Target, large ribosomal subunit protein uL24 from Vallotia: MNKIRKGDEIIVISGKDKGKHGAVLTISGNYVMVEGINCVKKHCKPNPIKNATGGIVSKLMPLHISNVSLSDSNGRATRVGTKVKNGKKVRFLKTTSAILSA

Starting binder, a nanobody: QVQLVESGGGSVQAGGSLRLSCAASGSDFRGYSMGWYRQAPGKQRELVAAIGRGGRAEYADFVKGRFTISRDNAKNTVYLQMNSLKPEDTAVYYCKALYTGGSPYPEREDYWGQGTQVTVSS

Predicted structure:
């Protein structure tokens, strides 16, 4: 069972985006795509044939999971635990003891 | 930079249901993590449920599946559906918003509503 899942709230713990929060959009291997974090500027040249005007756009880049932590409802870094409830494993946040959905 | 207005509270008999709403005014509702807290007289305010920007929900253990938090970003509103209410659920319920869209940890901006009374009679 993966500790980080799509839709989780995370906080960046190292690098240029340290301290920023975001929701996990996708997970691929040891990397996550997080809304609004690790954006780069991409220069797009005009293309009259495709009717593209060009300019500078932002593109999300993957973050390695070692650079993020789960965030609790108070905006603090936390860890996820698992426990059995009603015969099923559930995730909980260690800082708040709150039970996560799904 | 956000104001929160709770509604939907009231009196209900044990076993009943209520749906709380919290309407947010201001910008960037999608940038907030939203939550419901409650406070009974003489007790400390406690978390009931929270929902993150990506839809991940957190619930206090005492909820035990009776409550469901949800958000509607188009209406700038968060809801708490409360089923199977018990007299112990009697409290003032507060909406909380925590901005995480651009604020670095540990600088947090917490916003609170004025609360809505929920009374559950046996």

The site spans target strands and loops. Initially, binder CDR2 meets target Asp8, Glu9 and Ile99 to Ser101, while CDR3 reaches target His21 and Asn74. Numbering is sequential along each chain, and all mutations are in the binder. Every structure, gain, loss and neutral effect here is computed rather than measured.

With serine in place of Ala57 and leucine in place of Ser103, predicted binding stays about level. Position 57 keeps its backbone pairing with target Ser101, and position 103 loses only glancing contacts. The starting design remains the parent, which changes only when a mutant improves on it.

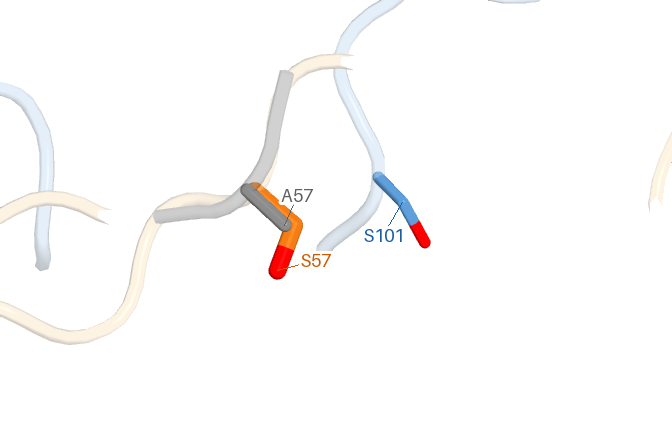
Serine (orange, new) replaces Ala57 (gray, old) beside target Ser101 (blue). The close-ups each come from a single predicted structure, whose polar contacts are dashed; the text goes by what most predictions agree on, which may be fewer bonds.

The modelled complex with lysine in place of Arg56, aspartate in place of Glu58 and arginine in place of Ser103 is far weaker than the parent's. Arg56 had a salt bridge to target Asp8, and Glu58 lay against target Leu93 and Leu100. The shorter replacements may not reach these partners, but the mutant cannot be placed reliably.

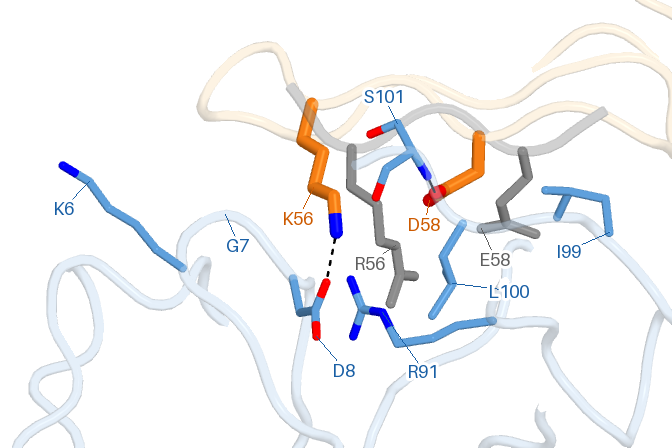
Lysine and aspartate replace Arg56 and Glu58 near target Asp8 and Leu100.

The mutant with asparagine in place of both Gly52 and Gly54 should bind less tightly than the parent. Both glycines lay by target Glu9, with Gly54 hydrogen-bonding through its backbone. Side chains may crowd this spot, though the new geometry is uncertain.

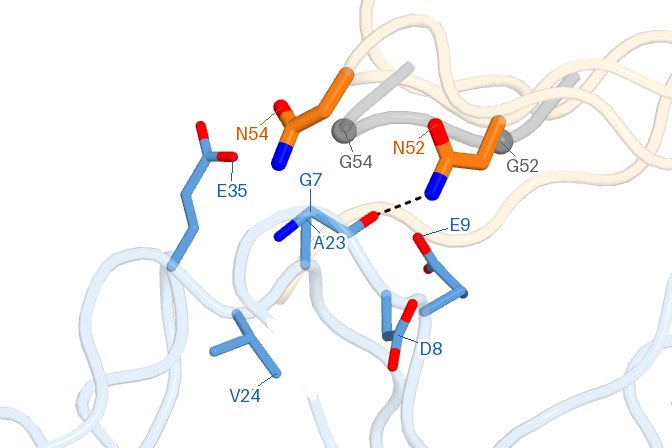
Asparagines replace Gly52 and Gly54 near target Gly7 and Glu9.

Leucine in place of both Ala57 and Thr100 is predicted to strengthen binding. Leu57 keeps the backbone pairing with target Ser101 and adds packing there, while binder Leu100 rests on target His21, as threonine did. Extra buried surface may explain the gain. Both mutations are kept.

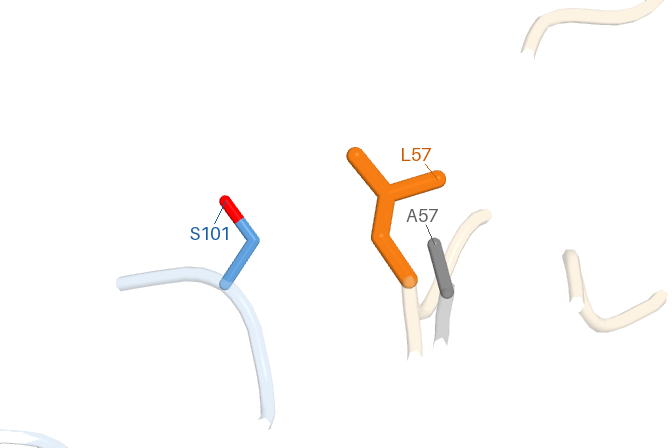
Leucine replaces Ala57 beside target Ser101.

For tyrosine in place of Arg53 and serine in place of Tyr105, predicted affinity resembles the parent's. Tyr53 trades a salt bridge to target Glu9 for packing across target Glu9 and His21 to Ala23, apparently an even exchange. Position 105 makes no lasting contact either way.

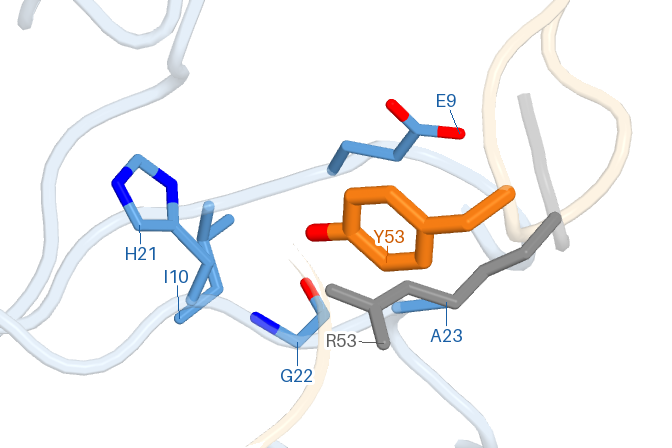
Tyrosine replaces Arg53 near target Glu9, His21 and Ala23.

With histidine in place of Gly54, phenylalanine in place of Arg56 and aspartate in place of Leu100, predicted binding drops sharply. No dependable structure emerges, but phenylalanine cannot reproduce the salt bridge to target Asp8, and aspartate may poorly replace leucine against target His21.

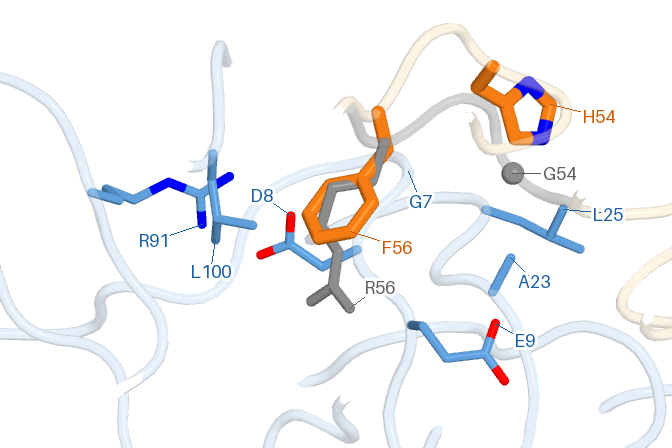
Histidine and phenylalanine replace Gly54 and Arg56 near target Asp8 and Glu9.

The modelled complex with asparagine in place of Ser33 and serine in place of Gly102 is tighter than the parent's. Two marginal contacts become hydrogen bonds, Asn33 to target Glu9 and Ser102 to the backbone of target Gly36. These may outweigh bonds lost by binder Arg53 and Glu58. Both mutations carry forward.

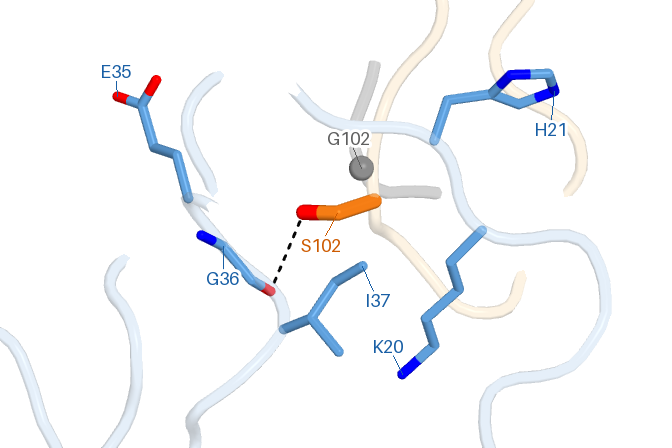
Serine replaces Gly102 near target His21 and Gly36.

The mutant with aspartate in place of Gly54 and isoleucine in place of Arg56 should bind far less tightly. Its placement is unresolved, but it removes the salt bridge to target Asp8 and adds negative charge near an acidic patch, plausibly causing repulsion.

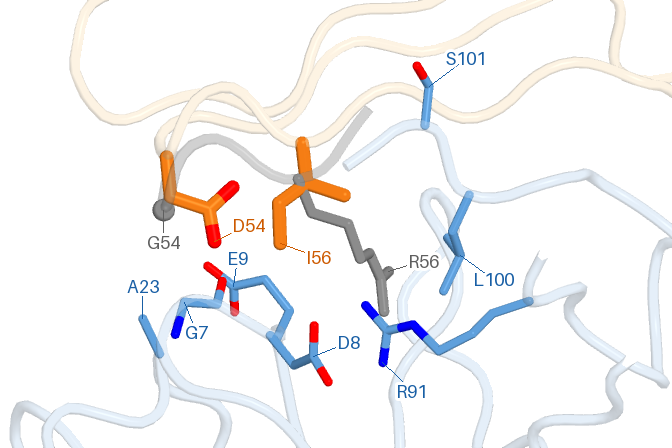
Aspartate and isoleucine replace Gly54 and Arg56 near target Asp8 and Glu9.

Valine in place of Leu98 and serine in place of Gly101 are predicted to leave binding essentially unchanged. The shorter valine largely withdraws from target Asn74, while the serine's backbone pairs with that of target His21, perhaps compensating.

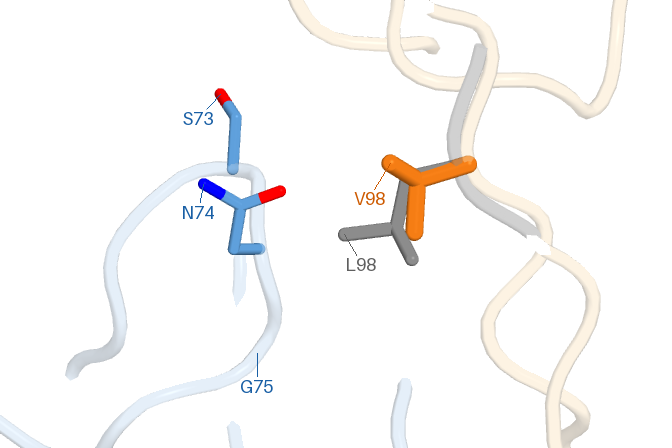
Valine replaces Leu98 near target Ser73 and Asn74.

For valine in place of Arg56 and leucine in place of Tyr111, predicted affinity is lower. Valine rests on target Gly7, giving up arginine's contacts with target Asp8, Ser71 and Leu100. That loss is the likelier cause, since position 111 has no stable target contact.

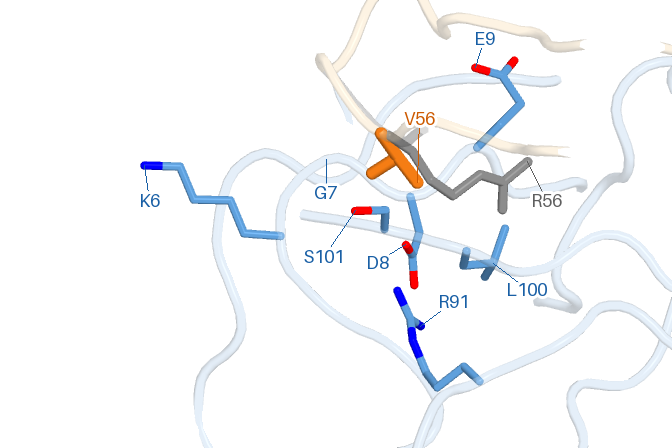
Valine replaces Arg56 near target Gly7, Asp8 and Leu100.

With tryptophan in place of Ser27, phenylalanine in place of Asp28 and threonine in place of Gly54, predicted binding falls steeply. Positions 27 and 28 stay off the interface. Thr54 gains packing and a hydrogen bond at target Gly7, while binder Asn33 loses its bond to target Glu9. These contacts do not explain so large a decline.

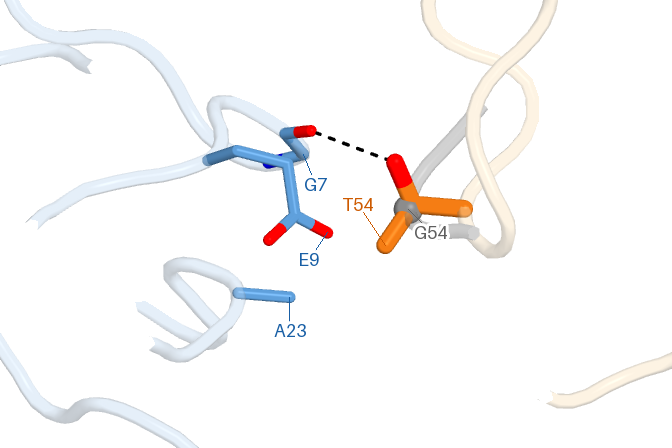
Threonine replaces Gly54 near target Gly7, Glu9 and Ala23.

The modelled complex with valine in place of Glu58 and serine in place of Tyr99 is far weaker. Valine only grazes target Ser73, Leu93 and Leu100, against which the longer glutamate packed. Position 99 has no persistent contact, although tyrosine might support the loop's shape.

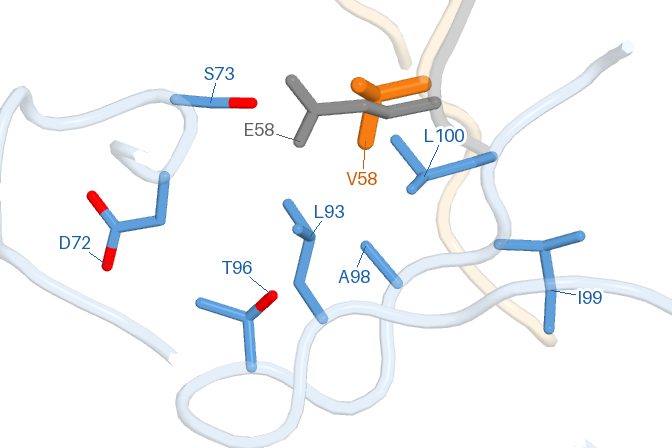
Valine replaces Glu58 near target Ser73, Leu93 and Leu100.

The mutant with glutamine in place of both Leu100 and Arg108 should bind less tightly. Gln100 stays against target His21 and adds hydrogen bonds to it and to target Gly75, while Gln108 retains the bond to target Asn74. The new bonds may not repay the cost of removing water from a polar side chain.

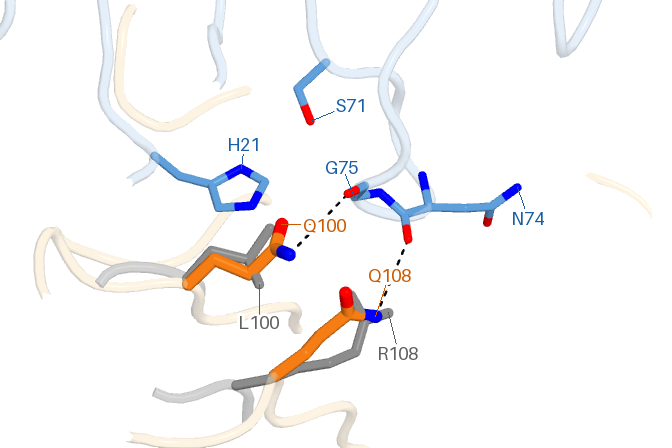
Glutamines replace binder Leu100 and Arg108 near target His21 and Asn74.

Leucine in place of Tyr32, glutamine in place of Glu58 and tyrosine in place of Pro104 are predicted to strengthen binding. Where proline only brushed target Lys20, Tyr104 lies against target Gly36 and Cys39, plausibly extending the interface. Gln58 retains packing only with target Leu100, and position 32 remains off the interface. No mutation can be credited alone, and all three enter the parent.

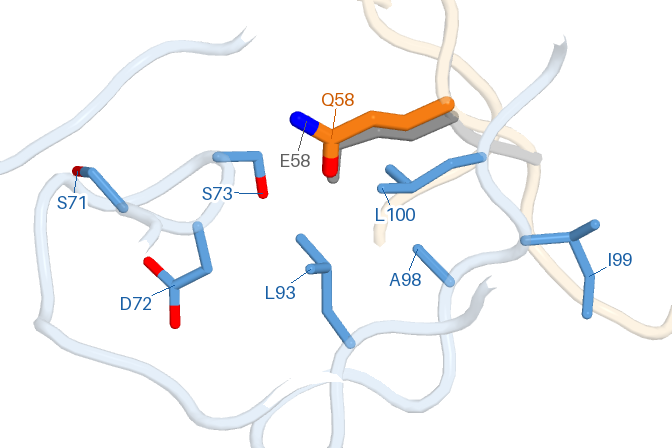
Glutamine replaces Glu58 near target Ser73, Leu93 and Leu100.

For tyrosine in place of Ser103 and proline in place of Tyr105, predicted affinity is lower. In this parent, Ser103 hydrogen-bonds to target Asp17 and Gly36. The mutant loses these bonds and the packing of binder Tyr104. Proline makes no steady contact but may reshape the loop.

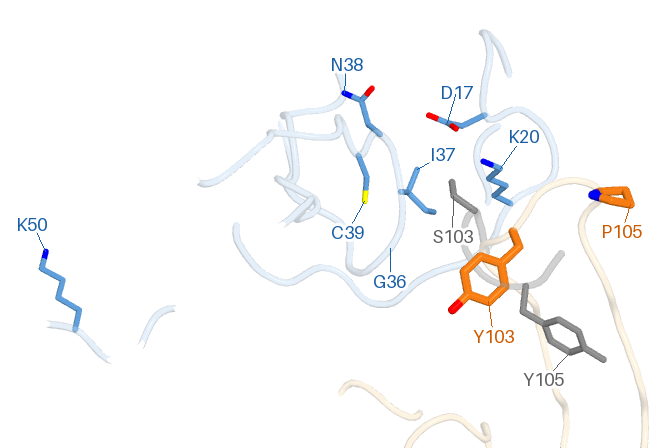
Tyrosine and proline replace Ser103 and Tyr105, shown with target Asp17 and Gly36.

With tyrosine in place of Gln58 and leucine in place of Gly101, predicted binding drops greatly. Tyr58 adds packing with target Ser73 and Leu93, but Leu101 loses glycine's backbone pairing with target His21. Its loop neighbors also lose contacts, suggesting that CDR3 is displaced.

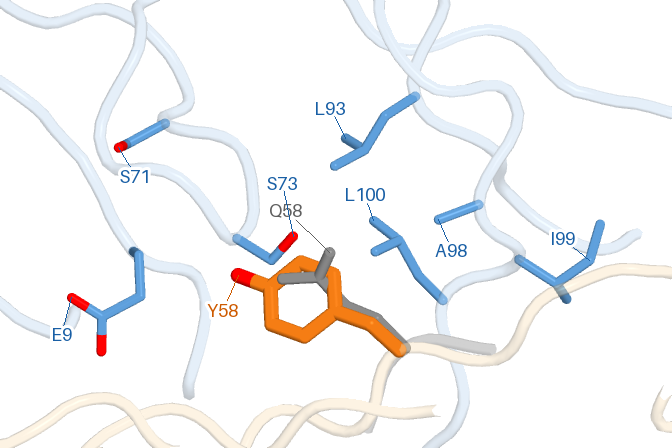
Tyrosine replaces Gln58 near target Ser73, Leu93 and Leu100.

The modelled complex with methionine in place of Arg56 and proline in place of Tyr105 is weaker than the parent's. Methionine packs broadly but forfeits the salt bridge to target Asp8 and hydrogen bonds to target Lys6 and Ser101. CDR3 again loses bonds to target Asp17 and His21, so proline may contribute.

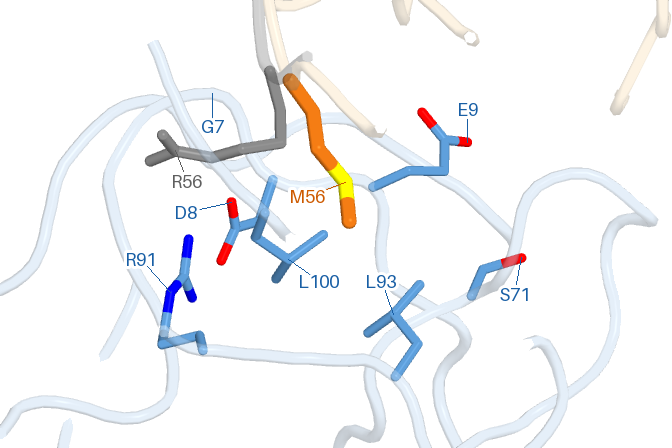
Methionine replaces Arg56 near target Asp8, Glu9 and Leu100.

The mutant with alanine in place of Gly54 and valine in place of Leu100 should bind far less tightly. Alanine presses on target Gly7, which glycine only skimmed. Valine keeps contact with target His21 but loses target Glu9 and Gly75. Nearby CDR3 hydrogen bonds also disappear, so either change may unseat the loop.

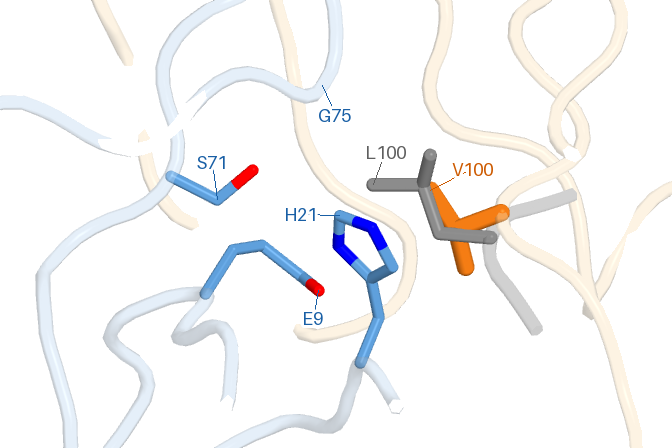
Valine replaces binder Leu100 near target Glu9, His21 and Gly75.

The best design carries Leu32, Asn33, Leu57, Gln58, Leu100, Ser102 and Tyr104. Its interface is modelled with confidence, and it is predicted to bind far more tightly than the start.

Final sequence: QVQLVESGGGSVQAGGSLRLSCAASGSDFRGLNMGWYRQAPGKQRELVAAIGRGGRLQYADFVKGRFTISRDNAKNTVYLQMNSLKPEDTAVYYCKALYLGSSYYPEREDYWGQGTQVTVSS

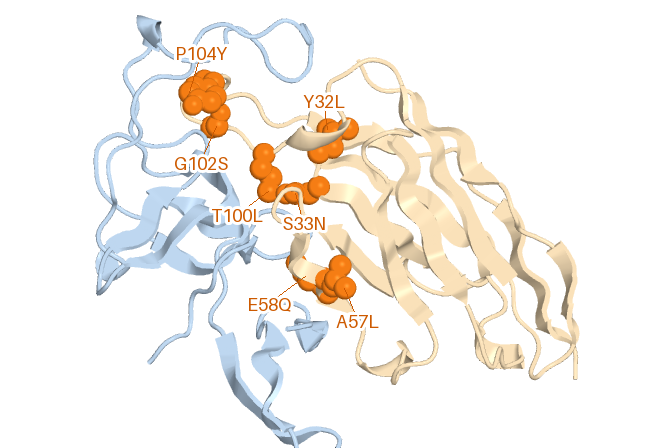
The final complex shows the target in pale blue, the binder in pale orange and mutated side chains as orange spheres.

The predictions favor a binder that grips this target through both CDR2 and CDR3, although individual preferences are inferred from combined mutations. In CDR2, they favor glycine at 54, arginine at 56 to meet target Asp8, and glutamine or glutamate at 58 against target Leu100. Binder Leu57 and Tyr59 pair their backbones with target Ser101 and Ile99. In CDR3, they favor leucine at 100 and glycine or serine at 101 beside target His21, then serines at 102 and 103 and tyrosine at 104 around target Gly36. They argue against adding a side chain at 54, replacing Arg56, shortening residue 58, putting polar or shorter residues at 100, adding bulk at 101 or at 103 once it is hydrogen-bonded, and placing proline at 105.